Substitutions in a nanobody designed against a tyrosyl-DNA phosphodiesterase 2-like protein

The target was the tyrosyl-DNA phosphodiesterase 2-like protein of Lagopus leucura: SSYHSVENSIPVLFHVQVNISGNELCLMTSHLESTRDHSKERMKQLQIVLNKMQEESESTTVIFGGDTNLRDSEVAKVGGLPKNVTDIWEFLGKPQHCRYTWDTSSNTNLRLESKCKLRFDRLYFRPAAEGGHIIPQNMDLIGLEKLDCGRFPSDHWGLLCRFDVIL

The starting nanobody, numbered sequentially along its chain, was: QVQLVESGGGLVQAGGSLRLSCAASGIISGINIMGWYRQAPGKERELVAGILIGLDTPYYADSVKGRFTISRDNAKNTVYLQMNSLKPEDTAVYYCAARLGGRRGFNYWGQGTQVTVSS

Predicted complex (target, then binder):
Amino acid sequence: SSYHSVENSIPVLFHVQVNISGNELCLMTSHLESTRDHSKERMKQLQIVLNKMQEESESTTVIFGGDTNLRDSEVAKVGGLPKNVTDIWEFLGKPQHCRYTWDTSSNTNLRLESKCKLRFDRLYFRPAAEGGHIIPQNMDLIGLEKLDCGRFPSDHWGLLCRFDVIL
Amino acid sequence: QVQLVESGGGLVQAGGSLRLSCAASGIISGINIMGWYRQAPGKERELVAGILIGLDTPYYADSVKGRFTISRDNAKNTVYLQMNSLKPEDTAVYYCAARLGGRRGFNYWGQGTQVTVSS
Repeated sequence: SSYHSVENSIPVLFHVQVNISGNELCLMTSHLESTRDHSKERMKQLQIVLNKMQEESESTTVIFGGDTNLRDSEVAKVGGLPKNVTDIWEFLGKPQHCRYTWDTSSNTNLRLESKCKLRFDRLYFRPAAEGGHIIPQNMDLIGLEKLDCGRFPSDHWGLLCRFDVIL
Repeated sequence: QVQLVESGGGLVQAGGSLRLSCAASGIISGINIMGWYRQAPGKERELVAGILIGLDTPYYADSVKGRFTISRDNAKNTVYLQMNSLKPEDTAVYYCAARLGGRRGFNYWGQGTQVTVSS
């Protein structure tokens, strides 16, 4: 499950444009550089993602989701999120039941003895400037049930976010 | 647990302006949207404007875009609706509303304030 991009200065960023009931939406995903030792590269990748989110039309709602491998201190070191971008988990009131997506004590795929819980998987949200009509409602963990082979689907828990379309 | 108190409604001639206020009190830390809805007699309640708390991103119904402005006090307990270029069609009871994070729809509503626009 460890990942190392051949293009360390530029993350692999996938995005798609969608229209929902007349509302333009851009969905983005990426996997940022893993491990403690690659913090500088990861922070540069974060800035690239945030810049890409800002490049979308102001009329488009932009949602980024991915395995960011971020620690909160790294977000602080890059100066925090732009004022028009929020971490969905924080926007929803920091619900504890879906805080940690990497959890060595509950996900046995990891096979690690030290107990560690980290919020590596994150969703960022930039509403449309003049039509914040697609708005996060709630968030839950997924992937918590073992497959028939006795392993979880991933060594990370997944996130499911539901949105309201207002109007 | 959250109380919303509107003020600023009244009678105004077409082309005029009014400013509505909504003061929130109680346990407000979980609110992530505040906004305004209105209801004219015999019609369904409709969105006027809203603002995403923290992000401070406004949104407006098409019928009021360019004429109405929603804003929030930096003390963060009061939202305002500046209504300019008022039309008789804007006549309604205006309600302040708030949404708690994690909940669908608006969970708290004010008592409403009457706005009447005479021709």

Every structure and outcome here came from computational prediction of the complex and its interface, and none was measured.

1. The first mutant, T57Y, was computed to be strongly unfavorable against the starting design, our baseline. In the binder's CDR2, Thr57 had rested against Pro127 in a target loop. With tyrosine there, the nanobody could not be placed reliably. A large ring may not fit beside that loop, though we had no dependable contacts to confirm it.

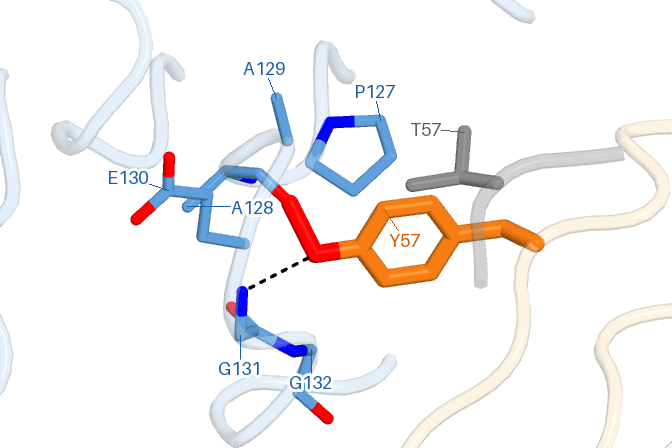
T57Y is shown by the target's Pro127 through Gly132, with the old side chain gray, the new one orange and target residues blue. The close-ups each come from a single predicted structure, whose polar contacts are dashed; the text counts only contacts that most of the models share.

2. R104Q, in CDR3, was computed to be about neutral, and the baseline stayed. Arg104 had lain against the target's Gln137 and formed a salt bridge with its Asp164. Glutamine kept the packing and gave up the bridge, while the binder's Tyr59 picked up the target's Ile135. This charge pair seemed dispensable, perhaps because the binder's Arg99 also paired with Asp164.

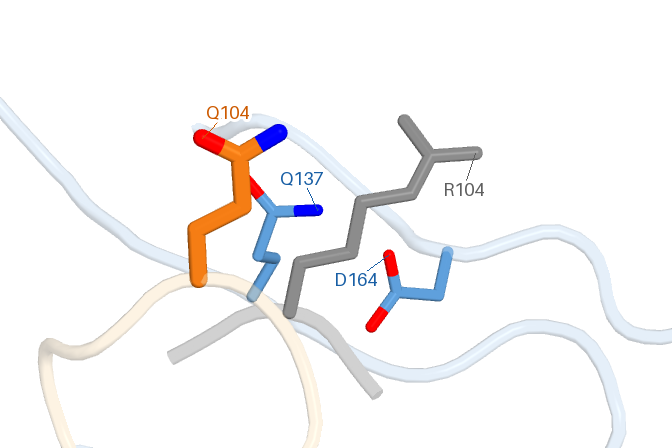
R104Q is shown with the target's Gln137 and Asp164.

3. In CDR1, N32I was computed to be unfavorable. Both asparagine and isoleucine touched Phe91 in a target helix, so the greasier side chain found no new partner. Elsewhere, the binder's Leu55 lost the target's Val85, and its Arg99 lost a hydrogen bond to the backbone of target Pro136. The branched residue may have nudged the neighboring loops out of position.

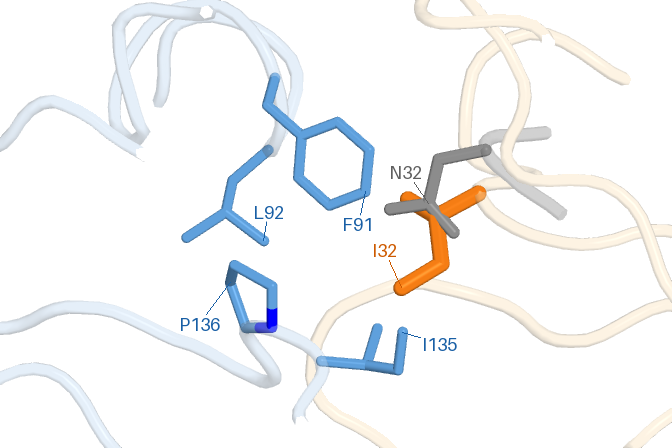
N32I is shown with the target's Phe91, Leu92, Ile135 and Pro136.

4. With L55Y, the computed effect was highly unfavorable. Leu55 in CDR2 had nestled among the target's Asn84, Val85, Thr86, Phe91, Phe125 and Pro127. The mutant gave no trustworthy arrangement of the complex. We could infer that this partly hydrophobic hollow had room for leucine but not for a longer, rigid ring.

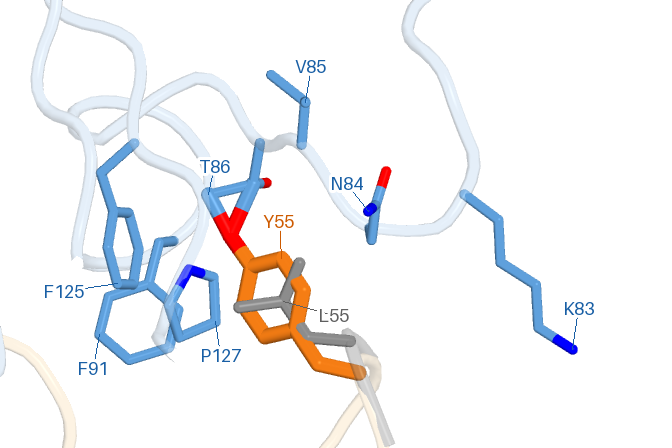
L55Y is shown with the target's Lys83 through Thr86, Phe91, Phe125 and Pro127.

5. L55S was computed to make little difference and was not kept. Serine gave up leucine's packing and only grazed the target's Lys83, Asn84, Thr86 and Pro127, and the binder's Gly102 lost its backbone hydrogen bond to target Gln137. In return, binder Asp56 formed a salt bridge with Lys83, binder Pro58 made a backbone hydrogen bond with target Gly132, and binder Tyr59 reached target Ile135. Those gains plausibly offset the losses, so position 55 seemed to tolerate shrinking better than growing.

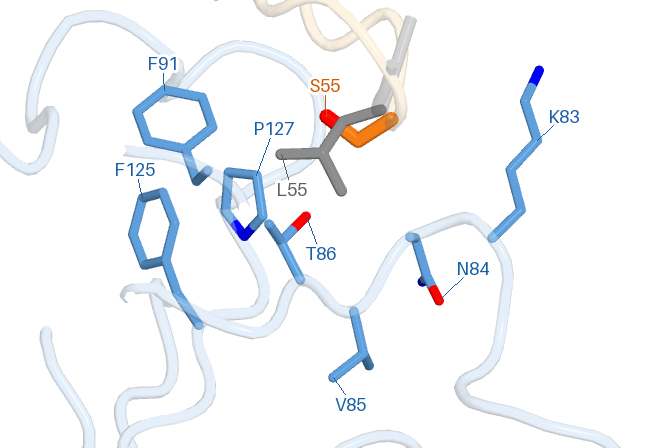
L55S is shown with the target's Lys83 through Thr86, Phe91, Phe125 and Pro127.

6. The computation made R99G severely unfavorable. From CDR3, Arg99 had hydrogen-bonded to the backbone of the target's Pro136 and formed a salt bridge with its Asp164, both in strands. Glycine offered no side chain for either job, and the binding mode became uncertain. Added loop flexibility could also have contributed.

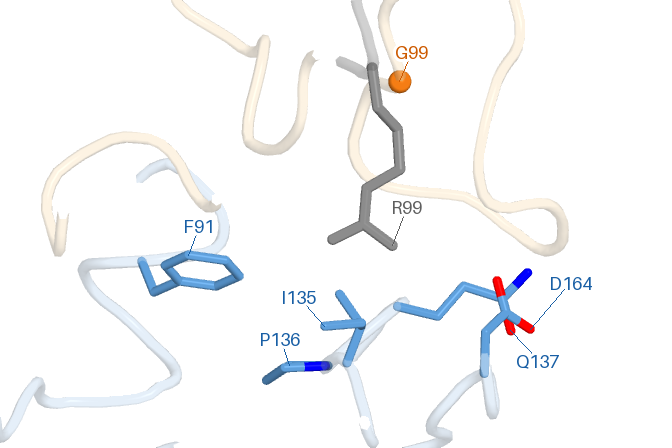
R99G is shown with the target's Phe91, Ile135, Pro136, Gln137 and Asp164.

7. L52F was computed to be unfavorable. The binder's Leu52, in CDR2, had sat against the target's Pro127 and Ile135. Phenylalanine kept the hydrophobic character, yet the model settled on no convincing placement. Shape probably mattered here, with a broad, flat ring fitting less well than leucine.

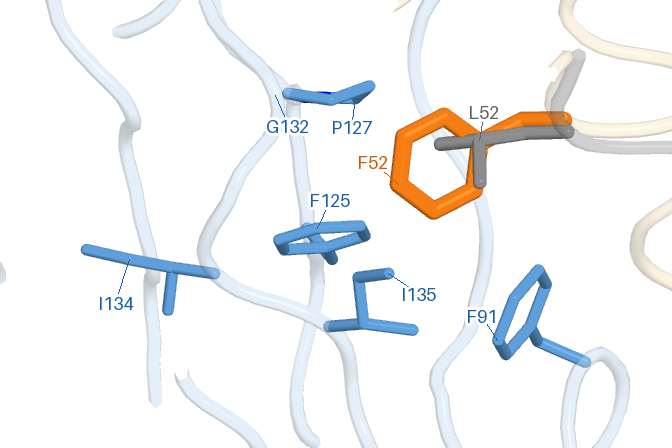
L52F is shown with nearby target residues, including Phe91, Phe125, Pro127 and Ile135.

8. At the same position, L52E was computed to be very unfavorable. Again there was no reliable complex to inspect. Glutamate would have put a charge against the target's nonpolar Pro127 and Ile135, where shedding water is costly. Together, the two mutants suggested a need for both hydrophobicity and moderate size.

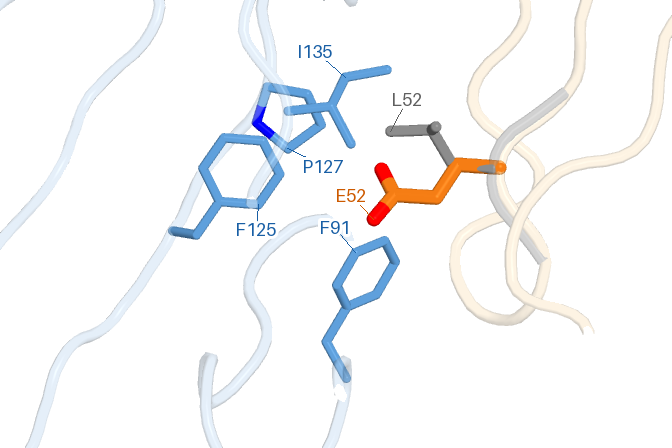
L52E is laid onto the baseline's pose, with the target's Phe91, Phe125, Pro127 and Ile135.

9. R104Y left the computed result essentially unchanged, and we retained the baseline. Tyrosine still lay against the target's Gln137, but traded the Asp164 salt bridge for a hydrogen bond to target Asn138. The binder's Tyr59 again gained target Ile135. Arginine, glutamine and tyrosine all packed against Gln137 and fared alike, suggesting a permissive position.

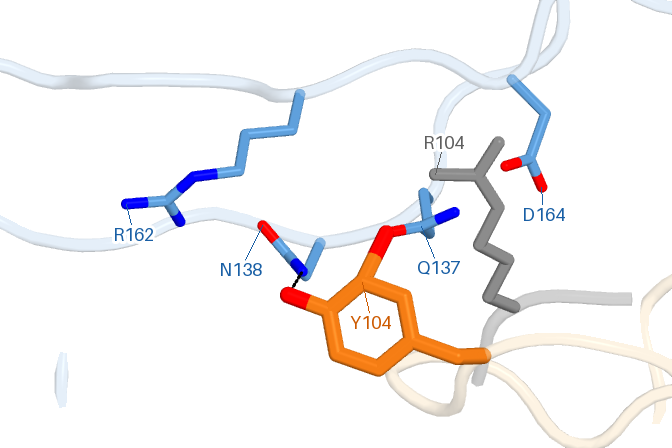
R104Y is shown with the target's Gln137, Asn138, Arg162 and Asp164.

10. G102I, in CDR3, was computed to be favorable and became the new baseline. Glycine had offered only a backbone hydrogen bond to the target's Gln137. Isoleucine still bonded to Gln137 through its backbone and added packing against target Leu92 and Asn138. The binder's Arg103 also gained a backbone hydrogen bond to Gln137, and its Tyr59 met target Ile135. The side chain appeared to fill unused space between the target's helix and strand.

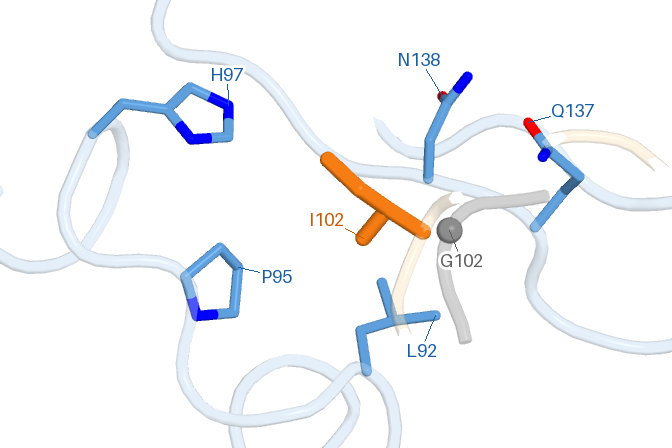
G102I is shown with the target's Leu92, Pro95, His97, Gln137 and Asn138.

11. On that background, I33T was computed to be strongly unfavorable. Ile33 in CDR1 had pressed against the target's Ile135, whereas the smaller, more polar threonine merely brushed target Phe91. The binder's Ile102 and Arg103 both lost their backbone hydrogen bonds to target Gln137. This hydrophobic contact may therefore have helped to seat CDR3 as well.

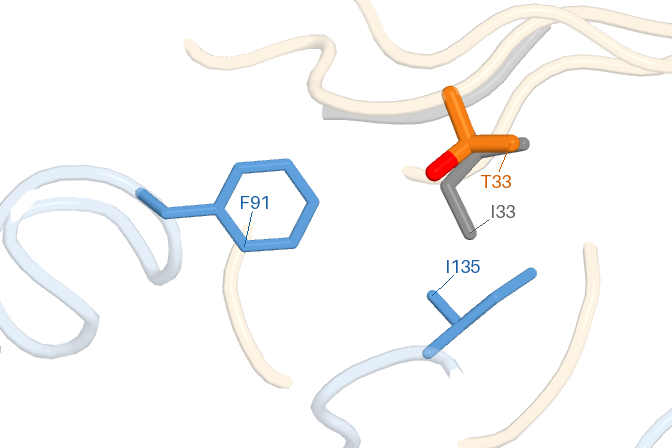
I33T is shown with the target's Phe91 and Ile135.

12. For R99S, the computed change was heavily unfavorable. Serine made no lasting contact with the target, forfeiting arginine's bonds to Pro136 and Asp164. The binder's Ile102 and Arg103 also lost their hydrogen bonds to target Gln137, and Ile102 came away from target Asn138. Taken with the glycine mutant, this suggested that arginine's reach and charge anchored CDR3.

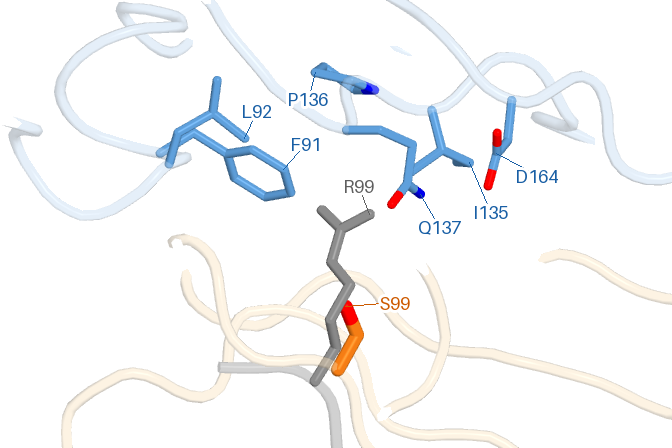
R99S is shown with the target's Phe91, Leu92, Ile135, Pro136, Gln137 and Asp164.

13. Back in CDR2, P58I was computed to be markedly unfavorable. Pro58 had only skimmed the target loop from Ala129 to Gly132, yet the mutant could not be positioned with any certainty. Such light contacts did not explain the result. Proline restricts the backbone, so it may have been holding CDR2 in shape.

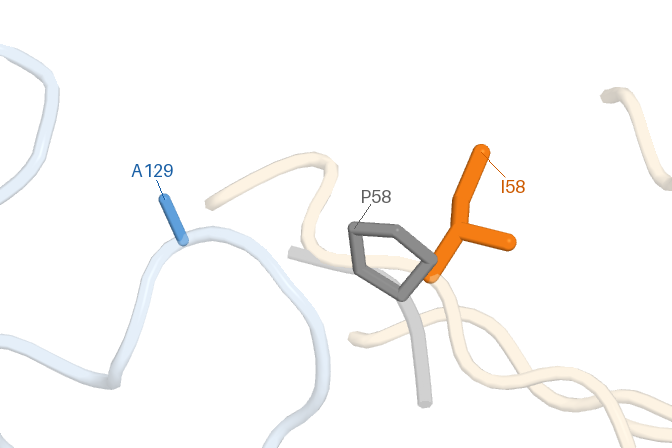
P58I is shown with the target's Ala129.

14. P58L, too, was computed to be strongly unfavorable. In place of proline's glancing contact with that target loop, we again had no credible model of the complex. Leucine lacks isoleucine's branch next to the backbone, so that branch was unlikely to be the whole problem. Loss of the ring or added bulk could account for both mutants.

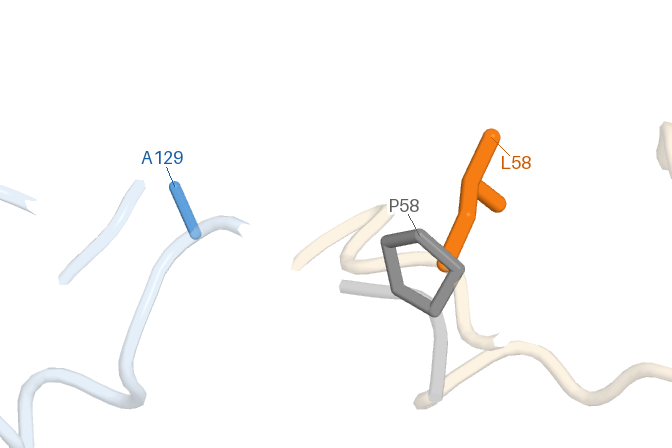
P58L is shown with the target's Ala129.

15. The substitution Y59S was computed to be unfavorable. The binder's Tyr59 had spread across the target's Gly131, Gly132, His133, Ile135 and Ile166, while serine made only faint contact with Gly131 and Leu167. Binder Leu47 gained packing against Leu167, but binder Asn32 lost a hydrogen bond to the backbone of target Phe91. This broad surface seemed to need a large side chain to cover it.

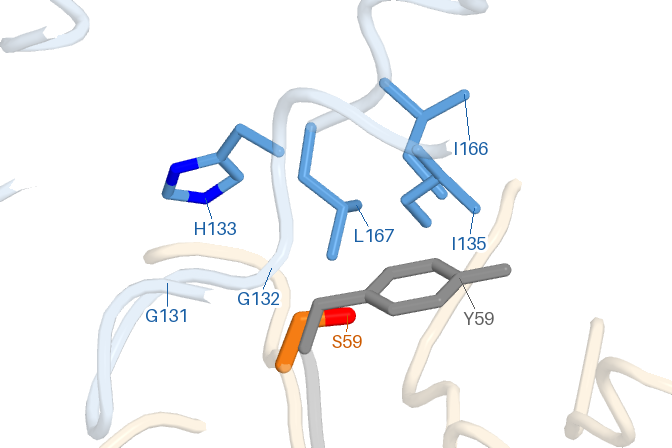
Y59S is shown with the target's Gly131 through His133, Ile135, Ile166 and Leu167.

16. Adding a methyl group to CDR3 through G101A was computed to be unfavorable. Gly101 had lain just within reach of the target's Leu92 and Gln137, and alanine did pack against Leu92. However, the binder's Ile102 lost its packing with target Leu92 and Asn138, along with its hydrogen bond to Gln137. The new contact apparently came at its neighbor's expense, perhaps by reshaping the loop.

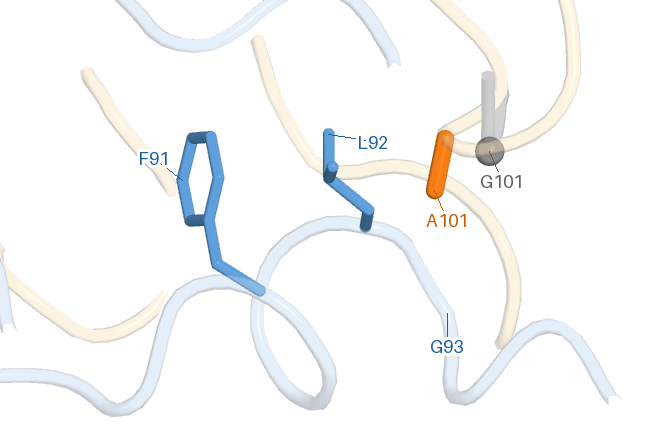
G101A is shown with the target's Phe91, Leu92 and Gly93.

17. I102Q was computed to be favorable and replaced the baseline. Glutamine kept isoleucine's packing against the target's Leu92 and Asn138, extended to its Pro95, and hydrogen-bonded to the backbone of its Met139. The backbone hydrogen bonds from binder positions 102 and 103 to target Gln137 were lost. Both residues outdid glycine, probably by filling space, and glutamine's longer reach and polar tip plausibly suited this mixed site better.

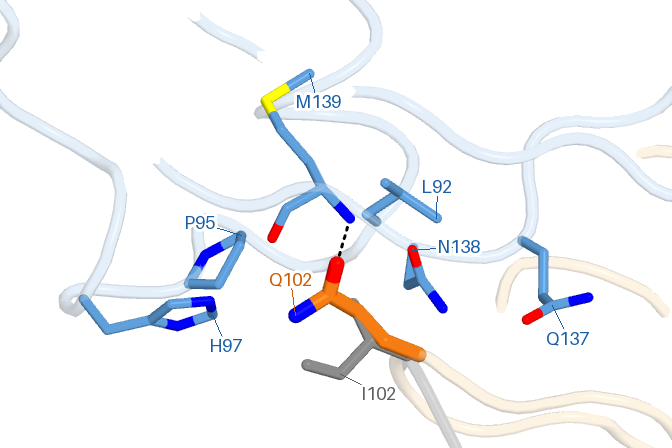
I102Q is shown with the target's Leu92, Pro95, His97 and Gln137 through Met139.

That mutant was the best design overall, and it differed from the start only by G102Q: QVQLVESGGGLVQAGGSLRLSCAASGIISGINIMGWYRQAPGKERELVAGILIGLDTPYYADSVKGRFTISRDNAKNTVYLQMNSLKPEDTAVYYCAARLGQRRGFNYWGQGTQVTVSS

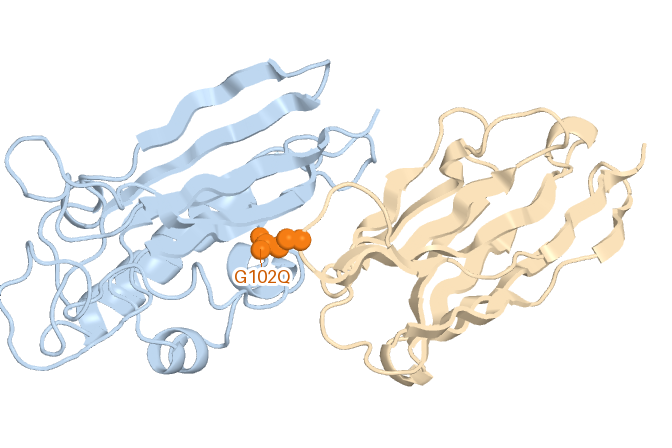
The whole final complex is shown with the target pale blue, the binder pale orange and the side chain that differs from the start as orange spheres.

The net change was computed to be strongly favorable, although the predicted interface was only moderately confident and real binding remained unknown.

So what did this target want from a binder? The predictions favored a hydrophobic center, with the binder's Ile33 on target Ile135 and its Leu52 among target Phe91, Pro127 and Ile135. Beside these, they favored a broad side chain like binder Tyr59 over target His133, Ile135 and Ile166, and the small, polar binder Asn32 bonding to the backbone of Phe91. In CDR3, they favored Arg99 linking the target's Pro136 backbone and Asp164, a glycine at 101, and a side chain at 102 that packed against target Leu92 and Asn138, best of all a glutamine that also reached the Met139 backbone.

The predictions allowed glutamine or tyrosine at binder position 104 and serine at 55, without gain. They argued against aromatic rings at 52, 55 and 57, a negative charge at 52, smaller side chains at 33, 59 and 99, isoleucine at 32, alanine at 101, and swapping Pro58 for a larger hydrophobic residue. Overall, they favored preserving the close fit of CDR1 and CDR2 while filling the space beside CDR3.